Editing an antibody Fv against a WYL domain-containing protein

Our target is a WYL domain-containing protein from Betaproteobacteria, possibly just one domain of it: MQVIKEAIKNKQTLMICYKGLPRIIEAHVYGANSAGQEFVRGYQIGGASCTDEVGWKLLDVRKIQAVTIIPDQHFAKPRQGYVRNDPAITTVYAQV

Our starting binder is this antibody Fv: VH: EVKLHQSGAELVNPGASVKISCKAPGYDLTNDLIEWVKQRPGHGLEWIGEIRLDSGSTNYNEKFKDKATFTADTSSNTAYMQLSSLTSDDSAVYYCAKTDYDYWGQGTTVTVSS VL: DIELTQSPSSMYASLGERVTITCKASQDVDDELNWFQQKPGKSPKTLIYHASYLLDGVPSRFSGSGSGQDYSLIISSLEFEDMGIYYCLQDLFFPYTFGGGTKLELK

Modelled complex:
Amino acid sequence: MQVIKEAIKNKQTLMICYKGLPRIIEAHVYGANSAGQEFVRGYQIGGASCTDEVGWKLLDVRKIQAVTIIPDQHFAKPRQGYVRNDPAITTVYAQV
Amino acid sequence: EVKLHQSGAELVNPGASVKISCKAPGYDLTNDLIEWVKQRPGHGLEWIGEIRLDSGSTNYNEKFKDKATFTADTSSNTAYMQLSSLTSDDSAVYYCAKTDYDYWGQGTTVTVSS
Amino acid sequence: DIELTQSPSSMYASLGERVTITCKASQDVDDELNWFQQKPGKSPKTLIYHASYLLDGVPSRFSGSGSGQDYSLIISSLEFEDMGIYYCLQDLFFPYTFGGGTKLELK
Repeated sequence: MQVIKEAIKNKQTLMICYKGLPRIIEAHVYGANSAGQEFVRGYQIGGASCTDEVGWKLLDVRKIQAVTIIPDQHFAKPRQGYVRNDPAITTVYAQV
Repeated sequence: EVKLHQSGAELVNPGASVKISCKAPGYDLTNDLIEWVKQRPGHGLEWIGEIRLDSGSTNYNEKFKDKATFTADTSSNTAYMQLSSLTSDDSAVYYCAKTDYDYWGQGTTVTVSS
Repeated sequence: DIELTQSPSSMYASLGERVTITCKASQDVDDELNWFQQKPGKSPKTLIYHASYLLDGVPSRFSGSGSGQDYSLIISSLEFEDMGIYYCLQDLFFPYTFGGGTKLELK
């Protein structure tokens, strides 16, 4: 999880494998809900396997299989639609 | 091919306990979550909870927290669910399934005699 | 708990007909919505995971769509072997919950 916290802090784009699917994600918030489930709120911009899903995703940390910071790839600002008080993440560990 | 194999059918008395096993011969479940599901006629499917085999970490549906207990034996690559204080409402088919539900066990029928 | 409401609860359809089964979640489940087929006396069989991804070996006449709270399973041309009960499952928020099922019968 340190890689995800670092990417959030530095606004670095992530390559992740999630439930067997590759994704390119701009991670914005990492935290937990009231049940203690840990999530990452991120904006998916694409995937290495030609997925065309773009938009906001809520990722269950337990289902993230691999995480890599994409070298020299950053996002300048929080993506449009970002909500700082995400109701799914009531305890924030890191956010942009 | 991943196949989950469950222990056989159980006919038990009220108040007894039963322990159901779930394993995948030829597939290492150590890094997987095993999900447990109950099915009764007319009641559909209910998630009981899950266990991660390597850590023994569990999450229970609150409805089943006092009914079900999950354990794991990593040396035998086996997950277990124990059901305690059985009543007729516990008569059902119980399934195990791998983390993403891509593979299901064949089911274990538990019948609580009246 | 997240309630999944499947519609219809049962239906009759003819061979070759396009069949649509819906699953509405009580809150956004972010495409963590799965579809299962169950035939009498058998364990459930996964058809669709992550809203729209077809599990290997599942016939291409099955597809999934939707996002947020509204999801659909579509059978483009019904075949005899498609009779059974279909369930949706959200696996994002604890407790994980199933829909009530849709029984599909030949007309």

The site spans strands carrying Q37, F39, R41, K57, L58, D60 and Q65, a helical stretch with R62 and K63, and loop residues including K19. Binder residues take H: or L: for the heavy or light chain, target residues have no prefix, and numbering is sequential along each chain. Every structure and outcome here comes from computation, with nothing measured at the bench.

We begin with H:L33Y, L:V29I and L:L92D. H:L33 rests against R62, L:V29 has no steady contact, and L:L92 packs on F39 while its backbone hydrogen-bonds to Q37. The prediction for this trio: a much worse binder. No reliable pose emerges, so we cannot say which contacts give way.

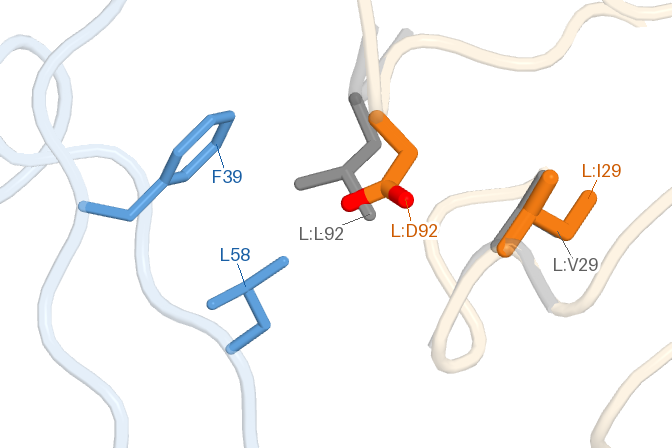
L:L92D and L:V29I, overlaid on the earlier pose near F39 and L58, with old side chains gray, new ones orange and target residues blue. Throughout, dashed lines are the polar contacts of just the one model drawn; a bond that most other predictions lack is treated as absent in the text.

The next candidate makes only H:L33Y and L:L92D, changing the same leucines beside R62 and F39. Here's my read: a large predicted loss in affinity. The pose is again uncertain, so the damage does not require L:V29I. A carboxylate may suit the nonpolar F39 poorly, or tyrosine may crowd R62.

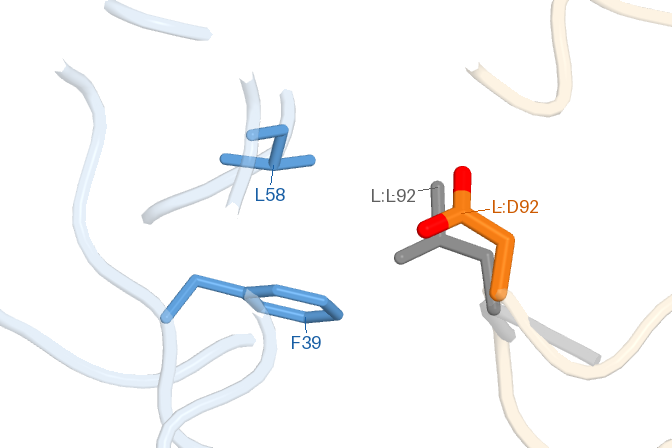
L:L92D beside F39 and L58.

Now take H:D100G, at an aspartate with no steady contact, and L:L92I, at the leucine on F39. My guess from the prediction is that the pair strengthens binding. The isoleucine keeps the old contacts and adds L58, while the glycine just grazes K19. Elsewhere the heavy chain gains contacts with Q65 and R62, and the light chain loses contacts with Y18 and L21. Better nonpolar packing is plausible, though either edit could be responsible. This becomes the current lead.

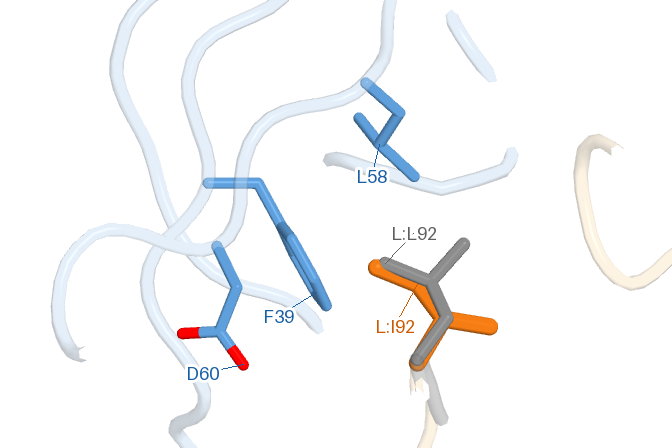
L:L92I with F39, L58 and D60.

L:D30W and L:E32K replace two acids. L:D30 forms a salt bridge with R41, packs on L58 and hydrogen-bonds to its backbone, while L:E32 pairs with K19. In our computational screen, this candidate is predicted to weaken binding sharply. It finds no dependable pose, perhaps because both salt bridges are forfeited and a lysine now faces a lysine.

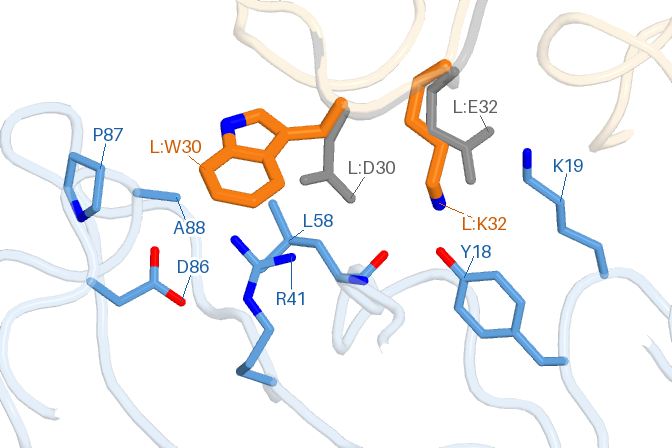
L:D30W and L:E32K, overlaid on the earlier pose near K19, R41 and L58.

Next come H:N31Y, H:N59Q and L:Y96T. The backbone of H:N31 hydrogen-bonds to Q65, H:N59 lies against R62, and L:Y96 hydrogen-bonds to K63. The predicted verdict: a better binder. The new tyrosine keeps the backbone bond and adds packing on Q65, the glutamine only brushes R62, and the threonine has no steady partner. H:E50 and L:F94 gain packing on R62, and H:R52 bonds to the I64 backbone. The ring's broader surface may help, but no edit is isolated. All three enter the current lead.

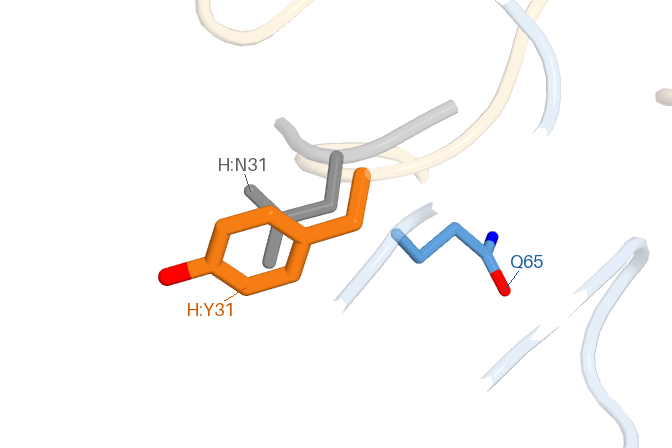
H:N31Y next to Q65.

Consider L:E32Y with L:Y49S. The glutamate pairs with K19, and the framework tyrosine skims C50. My read of the model is a large loss in affinity. L:Y32 packs on L58 and bonds to its backbone, the serine still skims C50, and the heavy chain loses contacts with Q65 and R62. Those new L58 contacts apparently cannot make up for the salt bridge and the other losses.

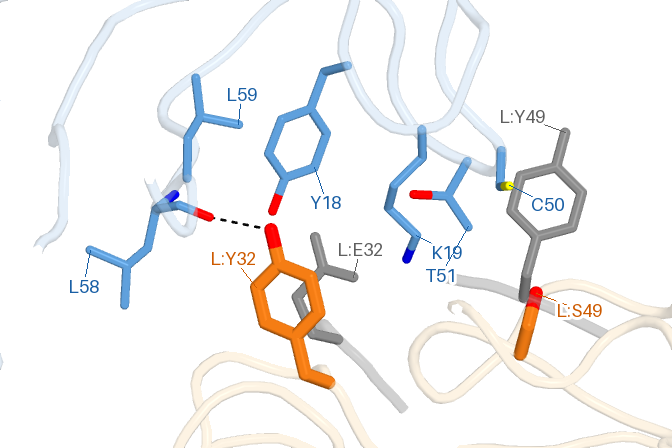
L:E32Y and L:Y49S among K19, C50 and L58.

H:E50G and L:E32A change the glutamates paired with R62 and K19, respectively. I expect this to weaken binding greatly. The model cannot place the binder with confidence. Neither glycine nor alanine can balance a positive charge, which is the likely trouble.

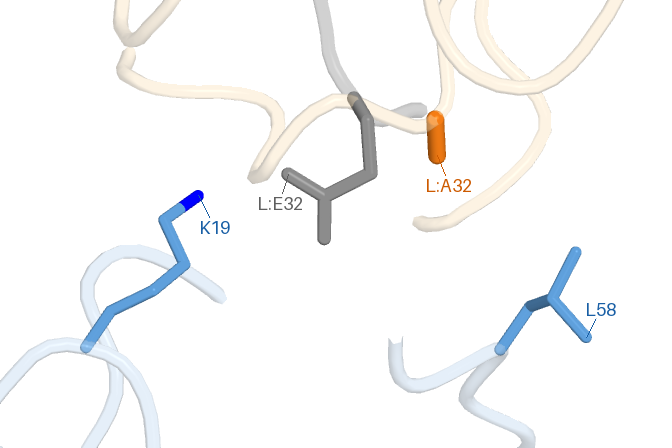
L:E32A near K19 and L58.

We turn to H:Y31F and H:R52Y. H:Y31 lies on Q65, and H:R52 hydrogen-bonds to the backbone at R62 and I64. Our screen predicts much weaker binding, with no trustworthy pose. Since H:Y31F removes only a hydroxyl, I suspect the arginine, whose several hydrogen-bond donors a tyrosine cannot match.

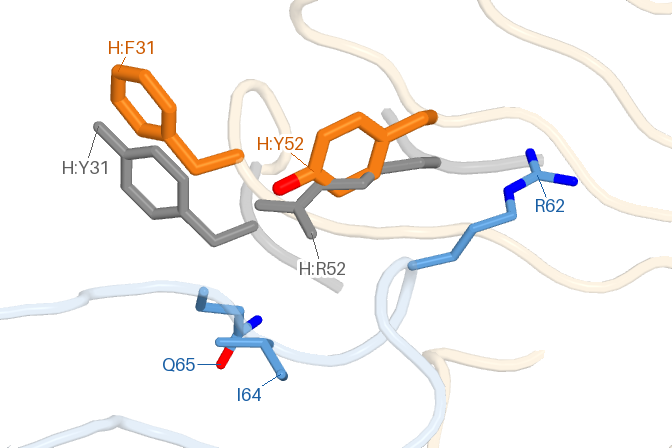
H:R52Y and H:Y31F with R62, I64 and Q65.

H:Y31H also changes the ring on Q65, this time with L:Y49I at the residue skimming C50. The computed call: probably a neutral change. The histidine makes only glancing contact with Q65, as does the isoleucine with L21, while L:H50 gains contacts with Y18, K19 and R23. Gains and losses may cancel, and the current lead stays.

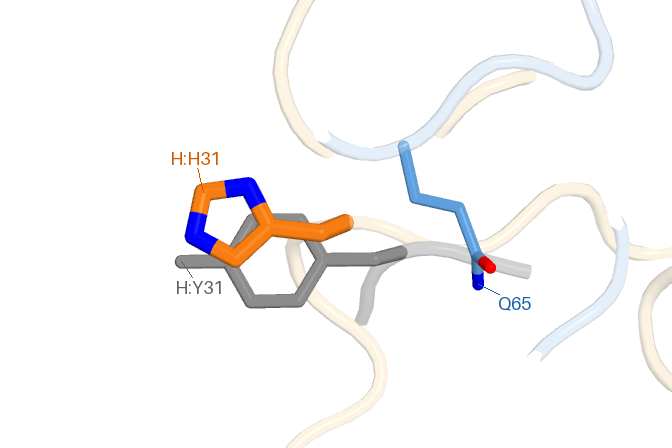
H:Y31H beside Q65.

Now we pair H:Y31Q, again at Q65, with H:S57L, at a serine that hydrogen-bonds to R62 through both backbone and side chain. Here's my read: a steep drop in predicted affinity. The glutamine keeps the backbone bond to Q65 but not the packing, and the leucine has no steady contact. Since the previous candidate tolerates a looser hold on Q65, losing the serine's bonds seems the likelier cause.

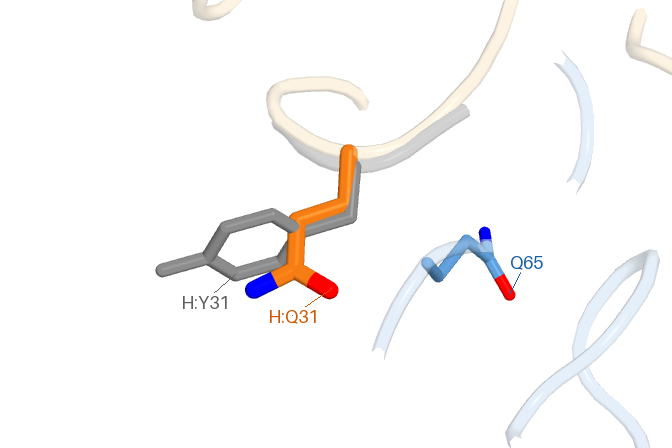
H:Y31Q beside Q65.

The next candidate combines H:L33I, L:I92Y and L:F94M. H:L33 packs on R62 and K63, L:I92 on F39 and L58, and L:F94 on Q37 and R62. My guess, following the model, is that binding becomes far weaker. No convincing pose appears. Reshaping three packing residues at once may spoil the fit, with tyrosine perhaps too bulky at L:92.

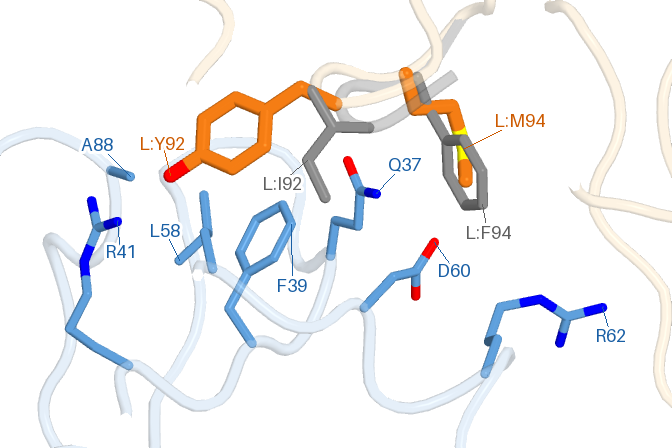
L:I92Y and L:F94M, overlaid on the earlier pose near Q37, F39, L58 and R62.

H:R52L, L:S52K and L:F94L alter the arginine holding the target's backbone, a serine with no steady contact, and the ring on Q37 and R62. In our screen, they are predicted to weaken binding. L:L94 keeps the ring's contacts, but neither H:L52 nor L:K52 engages the target, and H:S57 loses its bonds to R62. That points toward H:R52L, since a leucine side chain cannot hydrogen-bond.

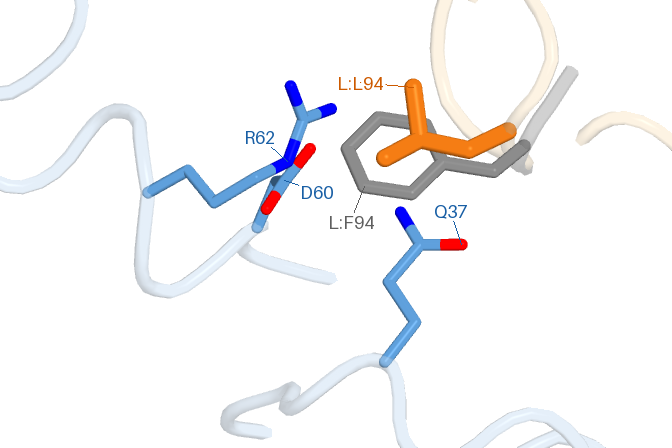
L:F94L with Q37, D60 and R62.

H:D32E, L:Y49E and L:F93E each install a glutamate. H:D32 hydrogen-bonds to Q65, L:Y49 skims C50, and L:F93 nestles against F39, L58 and A88. The prediction: a far worse binder. The pose is unresolved, but putting a charge against that nonpolar patch is a plausible cause.

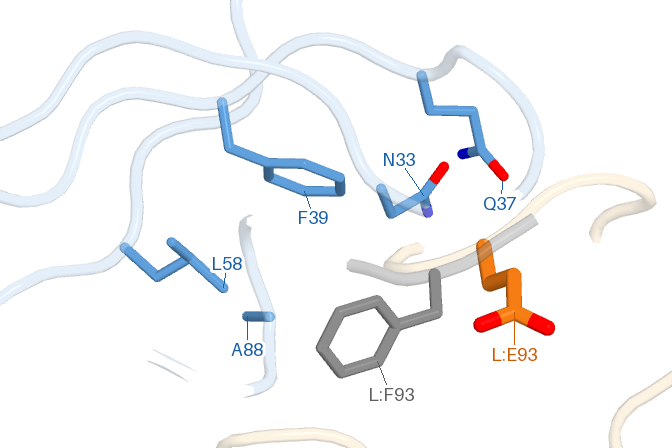
L:F93E near F39, L58 and A88.

Next are L:F94R and L:T96Y. The phenylalanine packs on Q37 and R62, and the threonine, which has no steady partner, reverts to the starting tyrosine. My read is a predicted gain in affinity. The arginine keeps the packing and the backbone bond to Q37 and adds a salt bridge to D60, to which the tyrosine also hydrogen-bonds. Engaging D60 seems to outweigh the like charge of nearby R62 and some contacts lost elsewhere with K19, Q37 and K63. Both edits join the current lead.

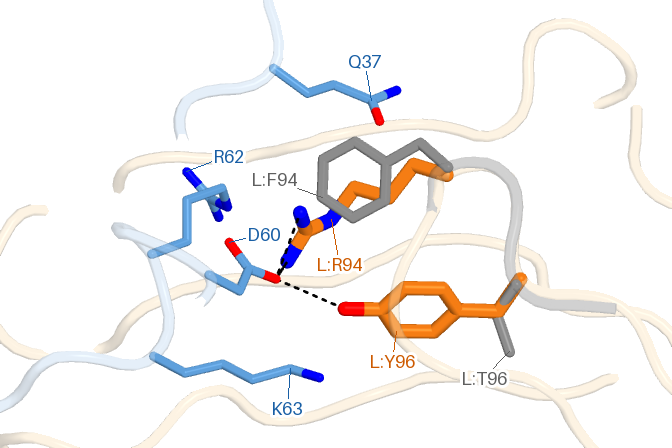
L:F94R and L:T96Y with Q37, D60, R62 and K63.

Take H:D54E, H:S57I and H:T99N. H:D54 has no steady contact, H:S57 bonds to R62, and H:T99 lightly touches K19 and K63. I expect these to weaken binding severely. The model settles on no clear pose. Isoleucine lacks the serine's hydroxyl, which may be part of the explanation.

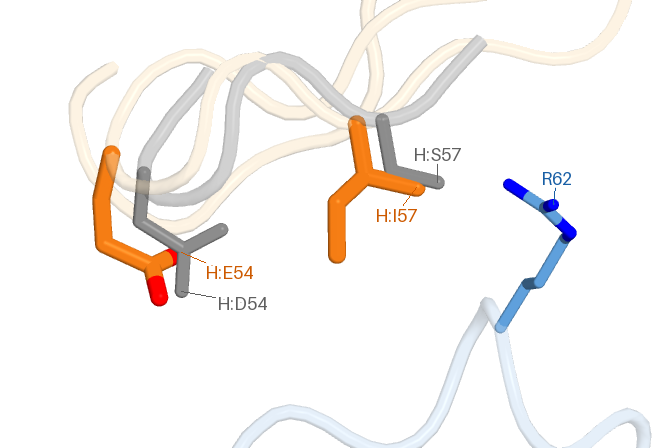
H:S57I and H:D54E near R62.

H:T58V and L:E32A change a threonine grazing R62 and the glutamate paired with K19. Our screen predicts a large weakening of binding, again without a firm pose. Every candidate that replaces L:E32 fares badly, which suggests its salt bridge matters, although it is never edited alone.

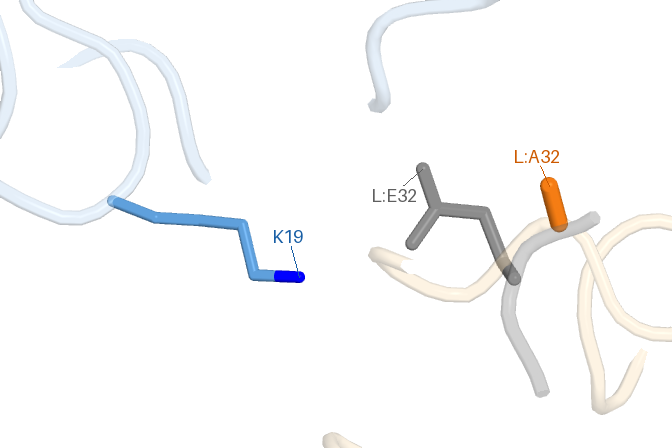
L:E32A near K19.

H:D54E and H:S57I return, now with H:Q59N. The aspartate has no steady partner, the serine bonds to R62, and the glutamine packs on it. The computed verdict: a worse binder. H:E54 stays unengaged, H:I57 only brushes R62, and H:N59 hydrogen-bonds to it. H:L33 and H:E50 lose their hold on R62, salt bridge included. Light-chain gains at K19, Q37 and K57 apparently do not repay the weakened network around that arginine.

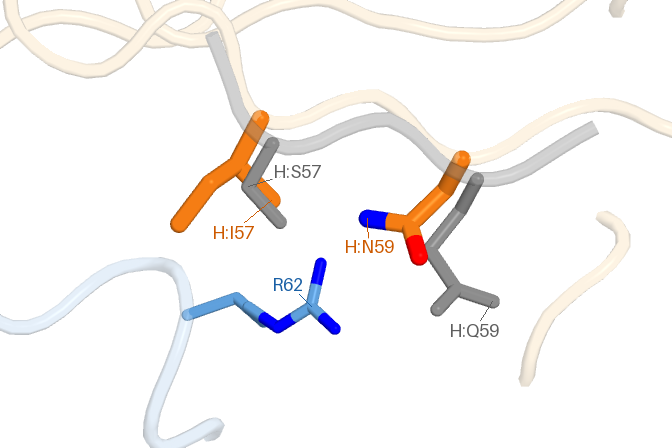
H:Q59N and H:S57I around R62.

Now combine H:Q59N, at the glutamine on R62, with H:T99N, at the threonine near K19 and K63. Here's my read: a major loss in predicted affinity. The asparagines make only faint contact, H:N59 with R62 and H:N99 with K19. Earlier leads carry H:N59, and both candidates with H:T99N fare very badly, so I suspect that edit, though the contacts do not explain so large an effect.

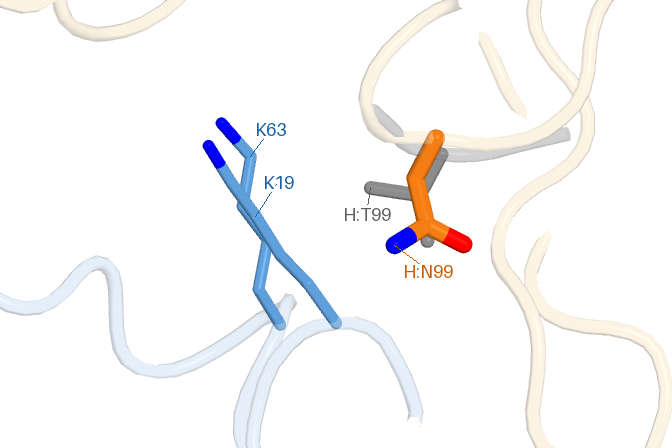
H:T99N near K19 and K63.

The best design overall carries H:N31Y, H:N59Q, H:D100G, L:L92I and L:F94R, with L:Y96 restored: VH: EVKLHQSGAELVNPGASVKISCKAPGYDLTYDLIEWVKQRPGHGLEWIGEIRLDSGSTQYNEKFKDKATFTADTSSNTAYMQLSSLTSDDSAVYYCAKTGYDYWGQGTTVTVSS VL: DIELTQSPSSMYASLGERVTITCKASQDVDDELNWFQQKPGKSPKTLIYHASYLLDGVPSRFSGSGSGQDYSLIISSLEFEDMGIYYCLQDIFRPYTFGGGTKLELK

It is predicted to bind far better than the start, with moderate confidence in the modelled interface.

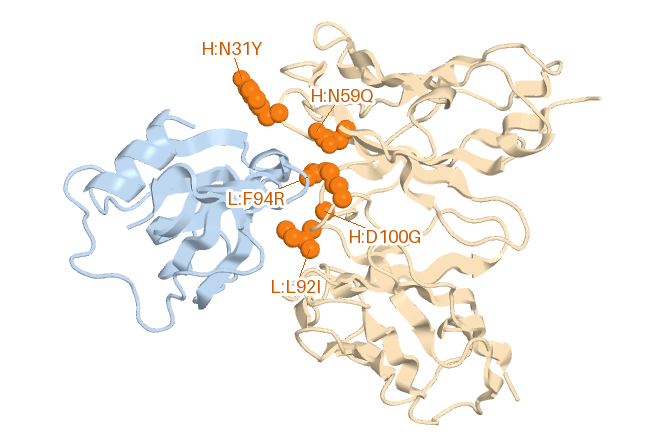
The final complex, with the target pale blue, the binder pale orange and side chains that differ from the start as orange spheres.

So what does this target want? The predictions favor acids opposite its basic residues: H:E50 at R62, L:E32 at K19, L:D30 at R41 and L:D91 at K63. Around R62, they favor the small hydroxyl-bearing H:S57, the backbone-binding H:R52, and packing from H:L33 and H:Q59. The F39 and L58 patch suits nonpolar partners, isoleucine at L:92 and phenylalanine at L:93. D60 is best served by L:R94 with L:Y96, and Q65 by the polar H:D32 and the ring of H:Y31, where histidine also appears tolerable.

The predictions argue against removing the acids at H:50, L:30 and L:32, putting charge on the nonpolar patch, placing greasy side chains at H:52 or H:57, and using asparagine at H:99. Because the edits come in groups, each of these preferences remains an inference for experiment to test.